Minibinder design against the flagellar protein FliL

The target is FliL from Alphaproteobacteria, possibly a single domain of the protein.

Target sequence: MSGLLGEEQATPQATLAQPKVYYDLPEMVVNLSSGDKRVQYLKLKVALEAESQTTVEALKPVMPRILDAFQLYLRELRSSDLEGSAGIFRLKEELLRRINTEIQPYKVSRVLFKEIIVQ

Starting binder sequence: SIPIRRLREMLEGVGREFGARLKIKEGPDSVKAWHIFDPSEMEKALKLVKKVKEELKKFNERSKVKFEIMELELHRDKSGNVVLYLFFARIPQ

Backbone model:
């Protein structure tokens, strides 16, 4: 039996891009290694941008693992790693890479820093 | 728009309180603000951030159109200057 069944439909135009979905992570605070006298720290509040609510629901059960992986990575940072806008950008890209490795086959499209304070 | 202008005015007022002339850029549904503080002024920058959050809460209580801080960055550049960046985005109704 051929494609005579149900070939009609092109969807109506759902051409509007689907709204992105955001998932807020718990705040993280870590001490930064500095070669210097002053103890510095990083306060970080992350939101993840996903393409769908399905991705967000898939993140929830693995969130403790994601947070542990972020904490381990963040503890290795030095304050010099976070200098300037280039440092902040590299941190965003590295966290994005790490979460996407953990959640395959799901994917987050962006990491946003709702708050990043390097003190 | 009127809500954007009022948010800009709020940010300018907070900046004046802390001796910081914020550079402000308006979009249709957003406001970006920047400032570079001297290396010794981290505590001033932290207090300014706290004041911005407090004033934004008051702004949102009085305004039908509401904004959230979508990004807040406070860090040092290679010269040791304290760099503040804020991105406010309109909350959809």
């Amino acid at each position: 039996m051929s494609g005579l069944l149900g070939e009609e439909q092109a969807t109506p135009q759902a051409t509007l891009a689907q709204p992105k979905v955001y998932y807020d992570l718990p705040e993280m605070v870590v001490n930064l290694s500095s070669g210097d006298k002053r103890v510095q720290y990083l306060k970080l509040k992350v939101a993840l941008e996903a393409e769908s609510q399905t991705t967000v629901e898939a993140l929830k059960p693995v969130m403790p693992r994601i947070l542990d992986a972020f904490q381990l990575y963040l503890r290795e940072l030095r304050s010099s790693d976070l200098e300037g806008s280039a440092g902040i950008f590299r941190l965003k890209e590295e966290l994005l890479r790490r979460i996407n490795t953990e959640i395959q086959p799901y994917k987050v499209s962006r990491v946003l820093f709702k708050e990043i304070i390097v003190q | 728009s009127i809500p954007i202008r009022r948010l800009r005015e709020m940010l300018e007022g907070v900046g004046r309180e802390f001796g910081a002339r914020l550079k402000i850029k308006e979009g249709p549904d957003s406001v970006k603000a920047w400032h570079i503080f001297d290396p010794s002024e981290m505590e001033k920058a932290l207090k300014l951030v706290k004041k911005v959050k407090e004033e934004l809460k008051k702004f949102n209580e009085r305004s039908k159109v509401k904004f959230e801080i979508m990004e807040l960055e406070l860090h040092r550049d290679k010269s040791g200057n304290v760099v503040l960046y804020l991105f406010f985005a309109r909350i959809p109704q």

All structures and binding outcomes here come from prediction, and none has been measured.

The first variant changes binder residue L74 to glycine (L74G) and is predicted to bind far more weakly than its parent, the starting design. L74 lies in the binder's third strand, making backbone hydrogen bonds to target I116 and V118 while its side chain rests against I117. Glycine keeps the bonds but loses the side-chain contact, so strand pairing alone seems insufficient.

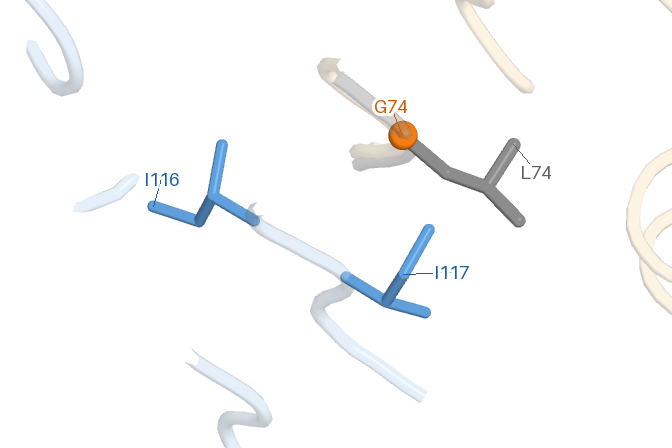
L74G beside target I116 and I117, with the old side chain in gray, the new one in orange and target residues in blue. Throughout, dashed lines are the polar contacts of just the one model drawn; the text counts only contacts that most of the models share.

With E71H and L74F together, predicted affinity decreases sharply. Binder position 71, on the same strand, trades a salt bridge with target K92 for contact with F113 and a hydrogen bond to its backbone. F74 keeps the leucine's contacts. The lost charge pair or a poorly fitting ring could be responsible, and this variant cannot separate them.

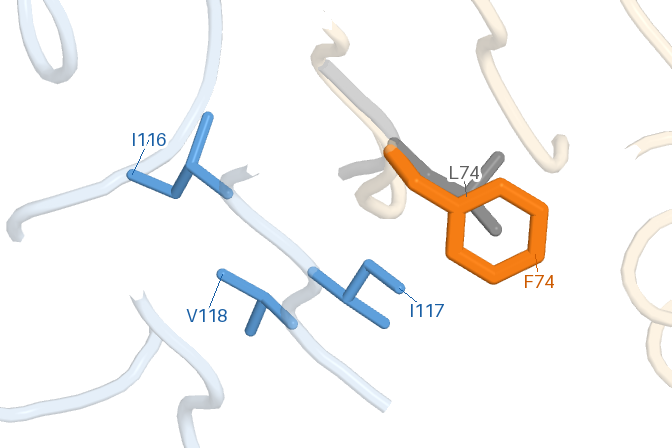
L74F with target I116, I117 and V118.

L72A is computed to be highly unfavorable. Binder L72 hydrogen-bonds to the backbone of target K114 and I116 and lays its side chain over E115 and I117. Alanine keeps those bonds and adds one to F113, but reaches neither E115 nor I117, which suggests that nonpolar bulk matters here.

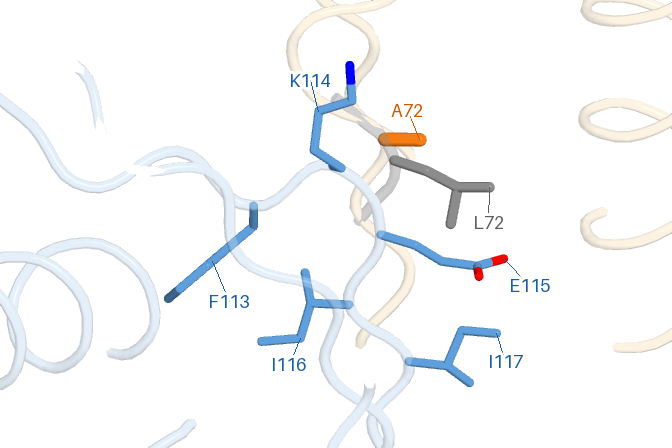
L72A with the target segment from F113 to I117.

K78R leaves predicted affinity essentially unchanged, and the parent is kept. The lysine, in a binder loop, only grazes target E83. Arginine makes fuller contact with the same positive charge, to no apparent benefit.

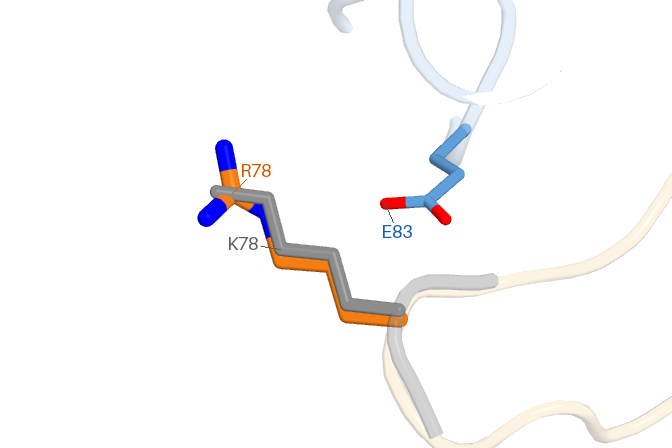
K78R beside target E83.

I69D is predicted to impair binding. Both isoleucine and aspartate at this third-strand position merely brush target K114, so the contacts do not explain the result. Aspartate is a poor strand former and may unsettle the binder itself.

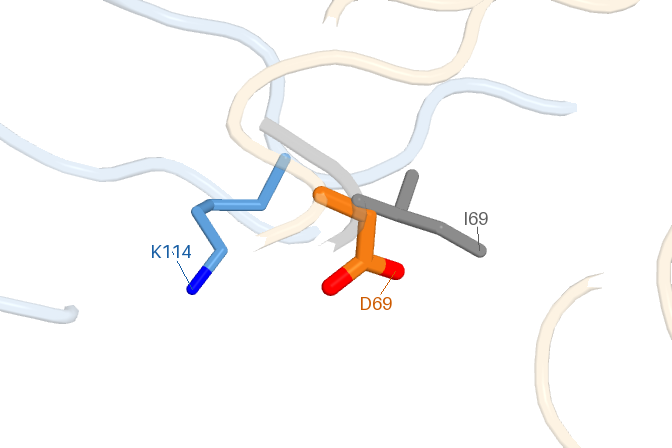
I69D beside target K114.

When E73D is combined with R76E, the modelled interaction gets much weaker. Binder E73 forms a salt bridge with target K92 and touches I116, and the shorter aspartate keeps only the I116 contact. Binder position 76 gains a salt bridge with target R38 but loses its backbone hydrogen bond to G84. The new charge pair apparently fails to cover these losses.

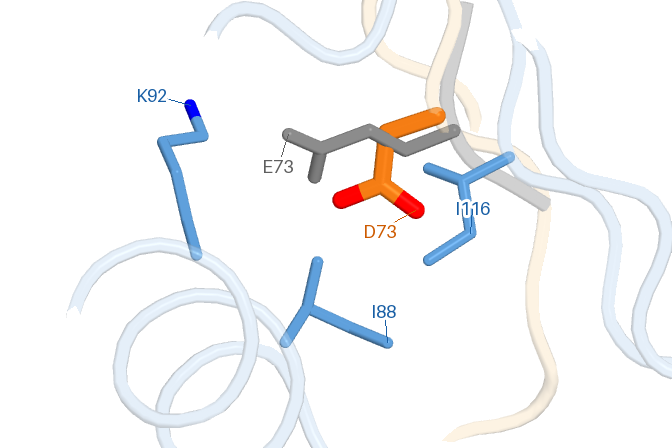
E73D with target I88, K92 and I116.

L74S is predicted to bind much more weakly. Serine retains the backbone bonds to target I116 and V118 and still touches I117. A small polar group probably covers that isoleucine's hydrophobic surface less well than leucine does.

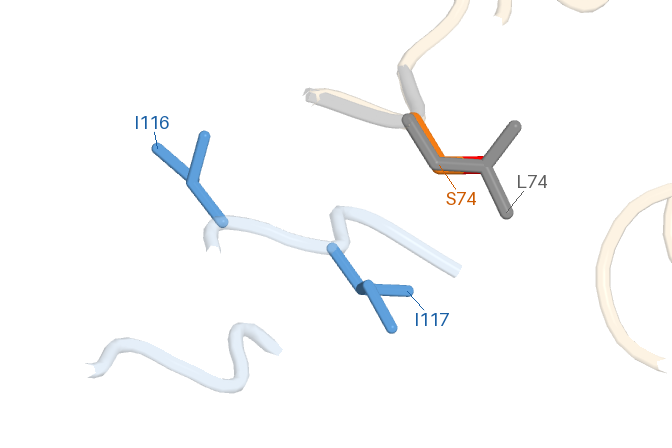
L74S with target I116 and I117.

Pairing L74F with H75S is computed to be strongly unfavorable. Binder H75 lies against target G84, I88 and V118, whereas serine reaches only I88. F74 loses the backbone bond to V118. On the binder's second helix, M42 leaves target Q119 and K53 loses its salt bridge with E115. The interface loosens broadly, though neither change can be singled out.

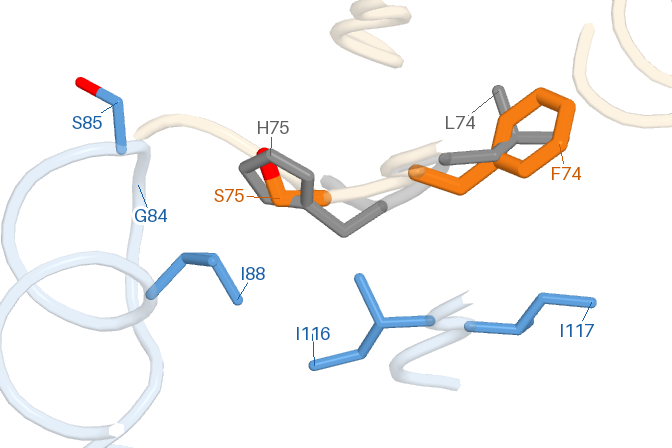
H75S and L74F near target G84, I88, I116 and I117, with the old binder laid onto the new pose.

M42R causes a large decrease in predicted affinity. Arginine touches target Q119 as methionine does, while binder L72 loses contact with I117. A charged group may sit badly where the binder's helix meets the target strand, but the contacts offer only a partial explanation.

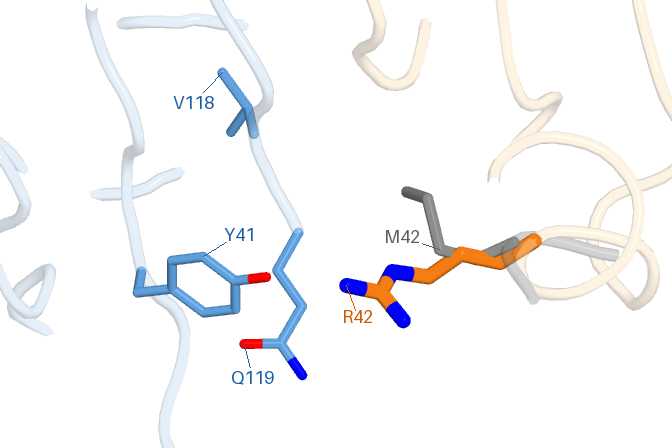
M42R with target Y41, V118 and Q119.

With E73L, the modelled interaction gets weaker. Leucine gives up the salt bridge with target K92, stays on I116 and adds I88. This modest gain in hydrophobic contact seems too little to replace the interaction with the lysine.

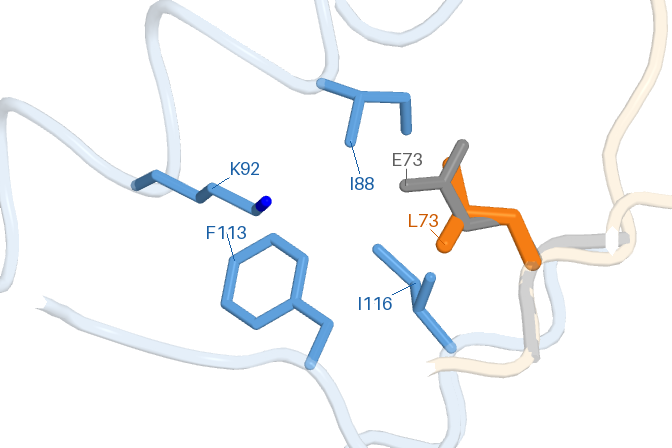
E73L with target I88, K92, F113 and I116.

L72V is predicted to impair binding severely. Valine keeps the strand pairing and the contact with target E115 but falls short of I117. As with alanine, an extra backbone bond to F113 appears without rescuing the variant, suggesting that leucine's length and shape fit better.

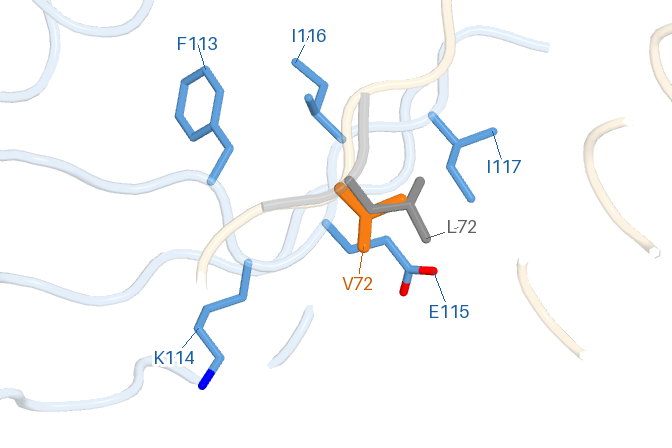
L72V with the target segment from F113 to I117.

The variant carrying E73V and H75W is predicted to bind far more weakly. Valine touches target I116 but cannot pair with K92. Tryptophan keeps G84 and V118 while losing I88, and binder R76 loses its backbone bond to G84. The bulky ring may displace the end of the strand, although its effect is not isolated.

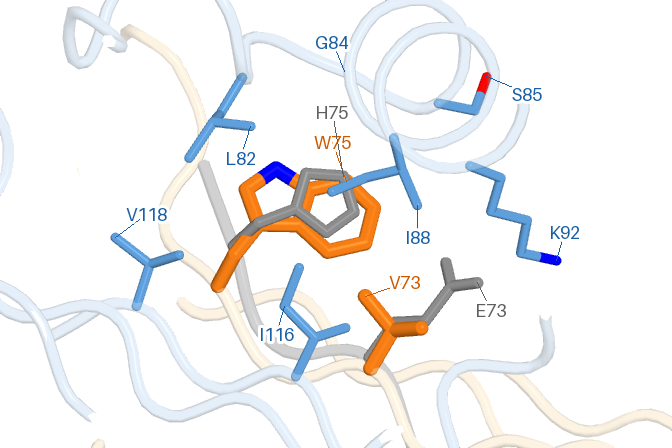
H75W and E73V with target G84, I88, K92, I116 and V118.

E73G together with L74K lowers predicted affinity greatly. Neither position keeps a stable contact with the target, so the backbone bonds to I116 and V118 disappear. The binder shifts, and its M42 and K53 lose their partners. A flexible glycine next to a charge at a hydrophobic site plausibly disrupts the strand pairing.

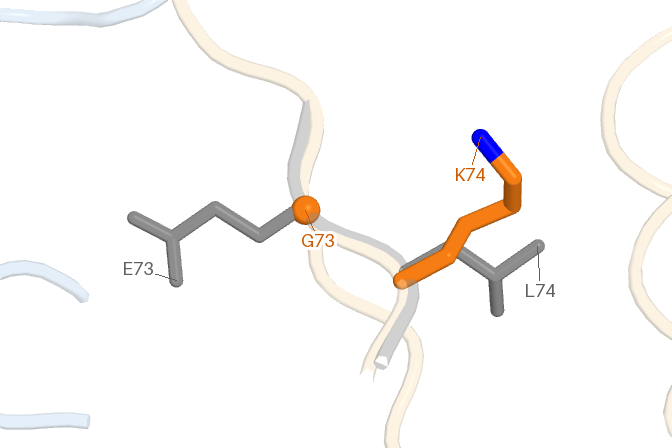
L74K and E73G, with the old binder laid onto the new pose and no target residue near enough to draw.

Combining E73A with H75Y is predicted to improve binding, and this variant becomes the parent. Alanine drops the salt bridge with target K92 and only skims I116. Tyrosine keeps the histidine's contacts with G84, I88 and V118 and adds S85, at the start of a target helix. That wider coverage is a plausible source of the gain, but the changes are not tested separately. The E73 salt bridge is evidently dispensable in this setting.

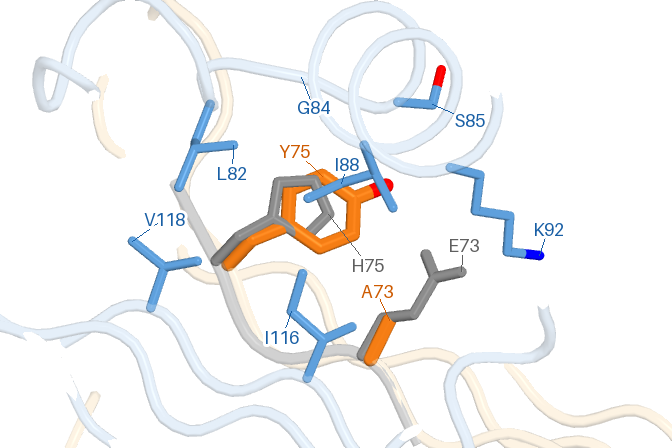
H75Y and E73A with target G84, S85, I88, K92, I116 and V118.

Adding K32F and M70R to the new parent is computed to be unfavorable. Position 32, in the binder's second strand, has no lasting target contact as either residue. Binder M70 leans on target Y22, whereas arginine moves to L112. Binder E68 also loses its salt bridge with K114, and R76 comes near the like-charged target R38. These shifts may explain the decline, though an effect of F32 on the fold cannot be excluded.

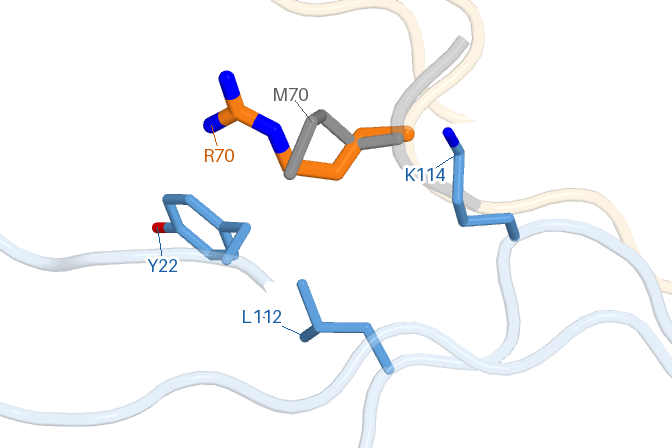
M70R with target Y22, L112 and K114.

With E71S and A73V, the modelled interaction becomes much weaker. Serine hydrogen-bonds to the backbone of target F113 but loses the glutamate's contact with that residue's surface and its salt bridge with K92. Valine touches I116 and L5, near the target's N-terminus. The binder moves, pulling its L46 off I117 and its Y75 off S85. Both variants that replace E71 fare badly, hinting that its charge matters, but each carries a second change.

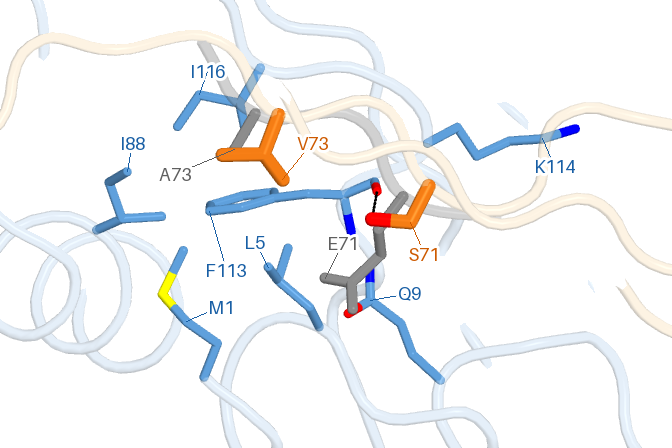
E71S and A73V with target L5, I88, F113, K114 and I116.

With A73W, predicted affinity increases, and the change is kept. Where alanine hardly reaches target I116, tryptophan contacts I88, F89, K92 and I116, spanning the target's helix and strand. Its broad ring probably buries hydrophobic surface, including the lysine's carbon chain, that smaller residues leave exposed. As the only change in this variant, it accounts for the gain.

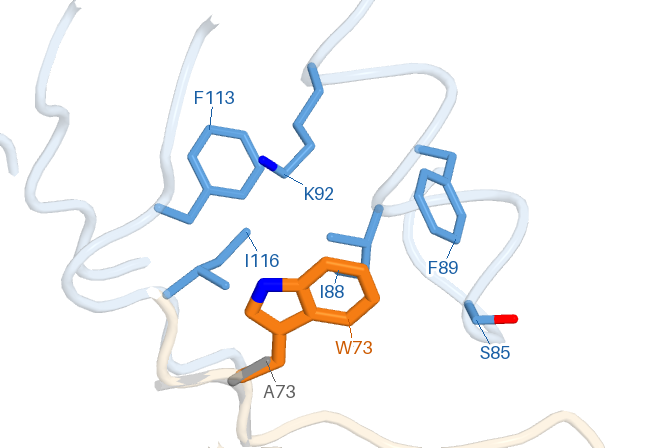
A73W with target I88, F89, K92, F113 and I116.

This last variant is the best overall. It differs from the start by E73W and H75Y, has a confidently modelled interface and is predicted to bind far more tightly.

Final binder sequence: SIPIRRLREMLEGVGREFGARLKIKEGPDSVKAWHIFDPSEMEKALKLVKKVKEELKKFNERSKVKFEIMELWLYRDKSGNVVLYLFFARIPQ

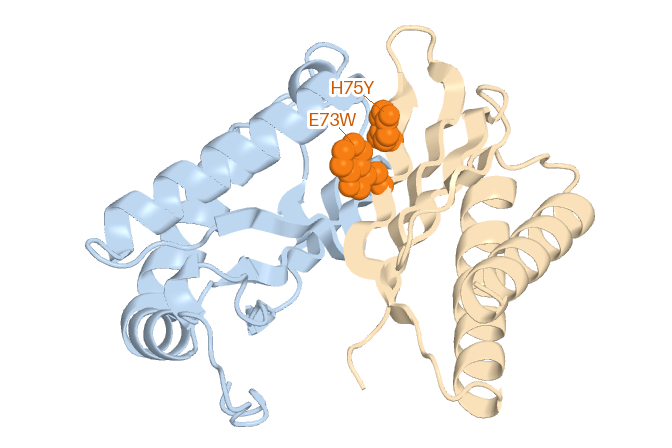
The final complex, with the target in pale blue, the binder in pale orange and the side chains that differ from the start as orange spheres.

The predictions favor a binder strand, here residues 71 to 76, that pairs with the target backbone from F113 to V118 and anchors its end on G84. On one face they favor leucine at binder positions 72 and 74, beside target E115 and I117 respectively in the final model. On the other they favor aromatic residues: tryptophan at 73 against target I88, F89, K92 and I116, and tyrosine at 75 against G84, S85, I88 and V118, although tyrosine is never tested alone.

Around this core, the best model keeps salt bridges from binder E71, E68 and K53 to target K92, K114 and E115, respectively. Binder M42, L46 and M70 add contacts with target Q119, I117 and Y22. The predictions argue against shortening either leucine, placing arginine at binder position 42 or aspartate at 69, and swapping the glutamate at 73 for leucine alone. Phenylalanine or lysine at 74, serine or tryptophan at 75 and replacements of E71 also look unpromising, though that evidence comes only from paired changes.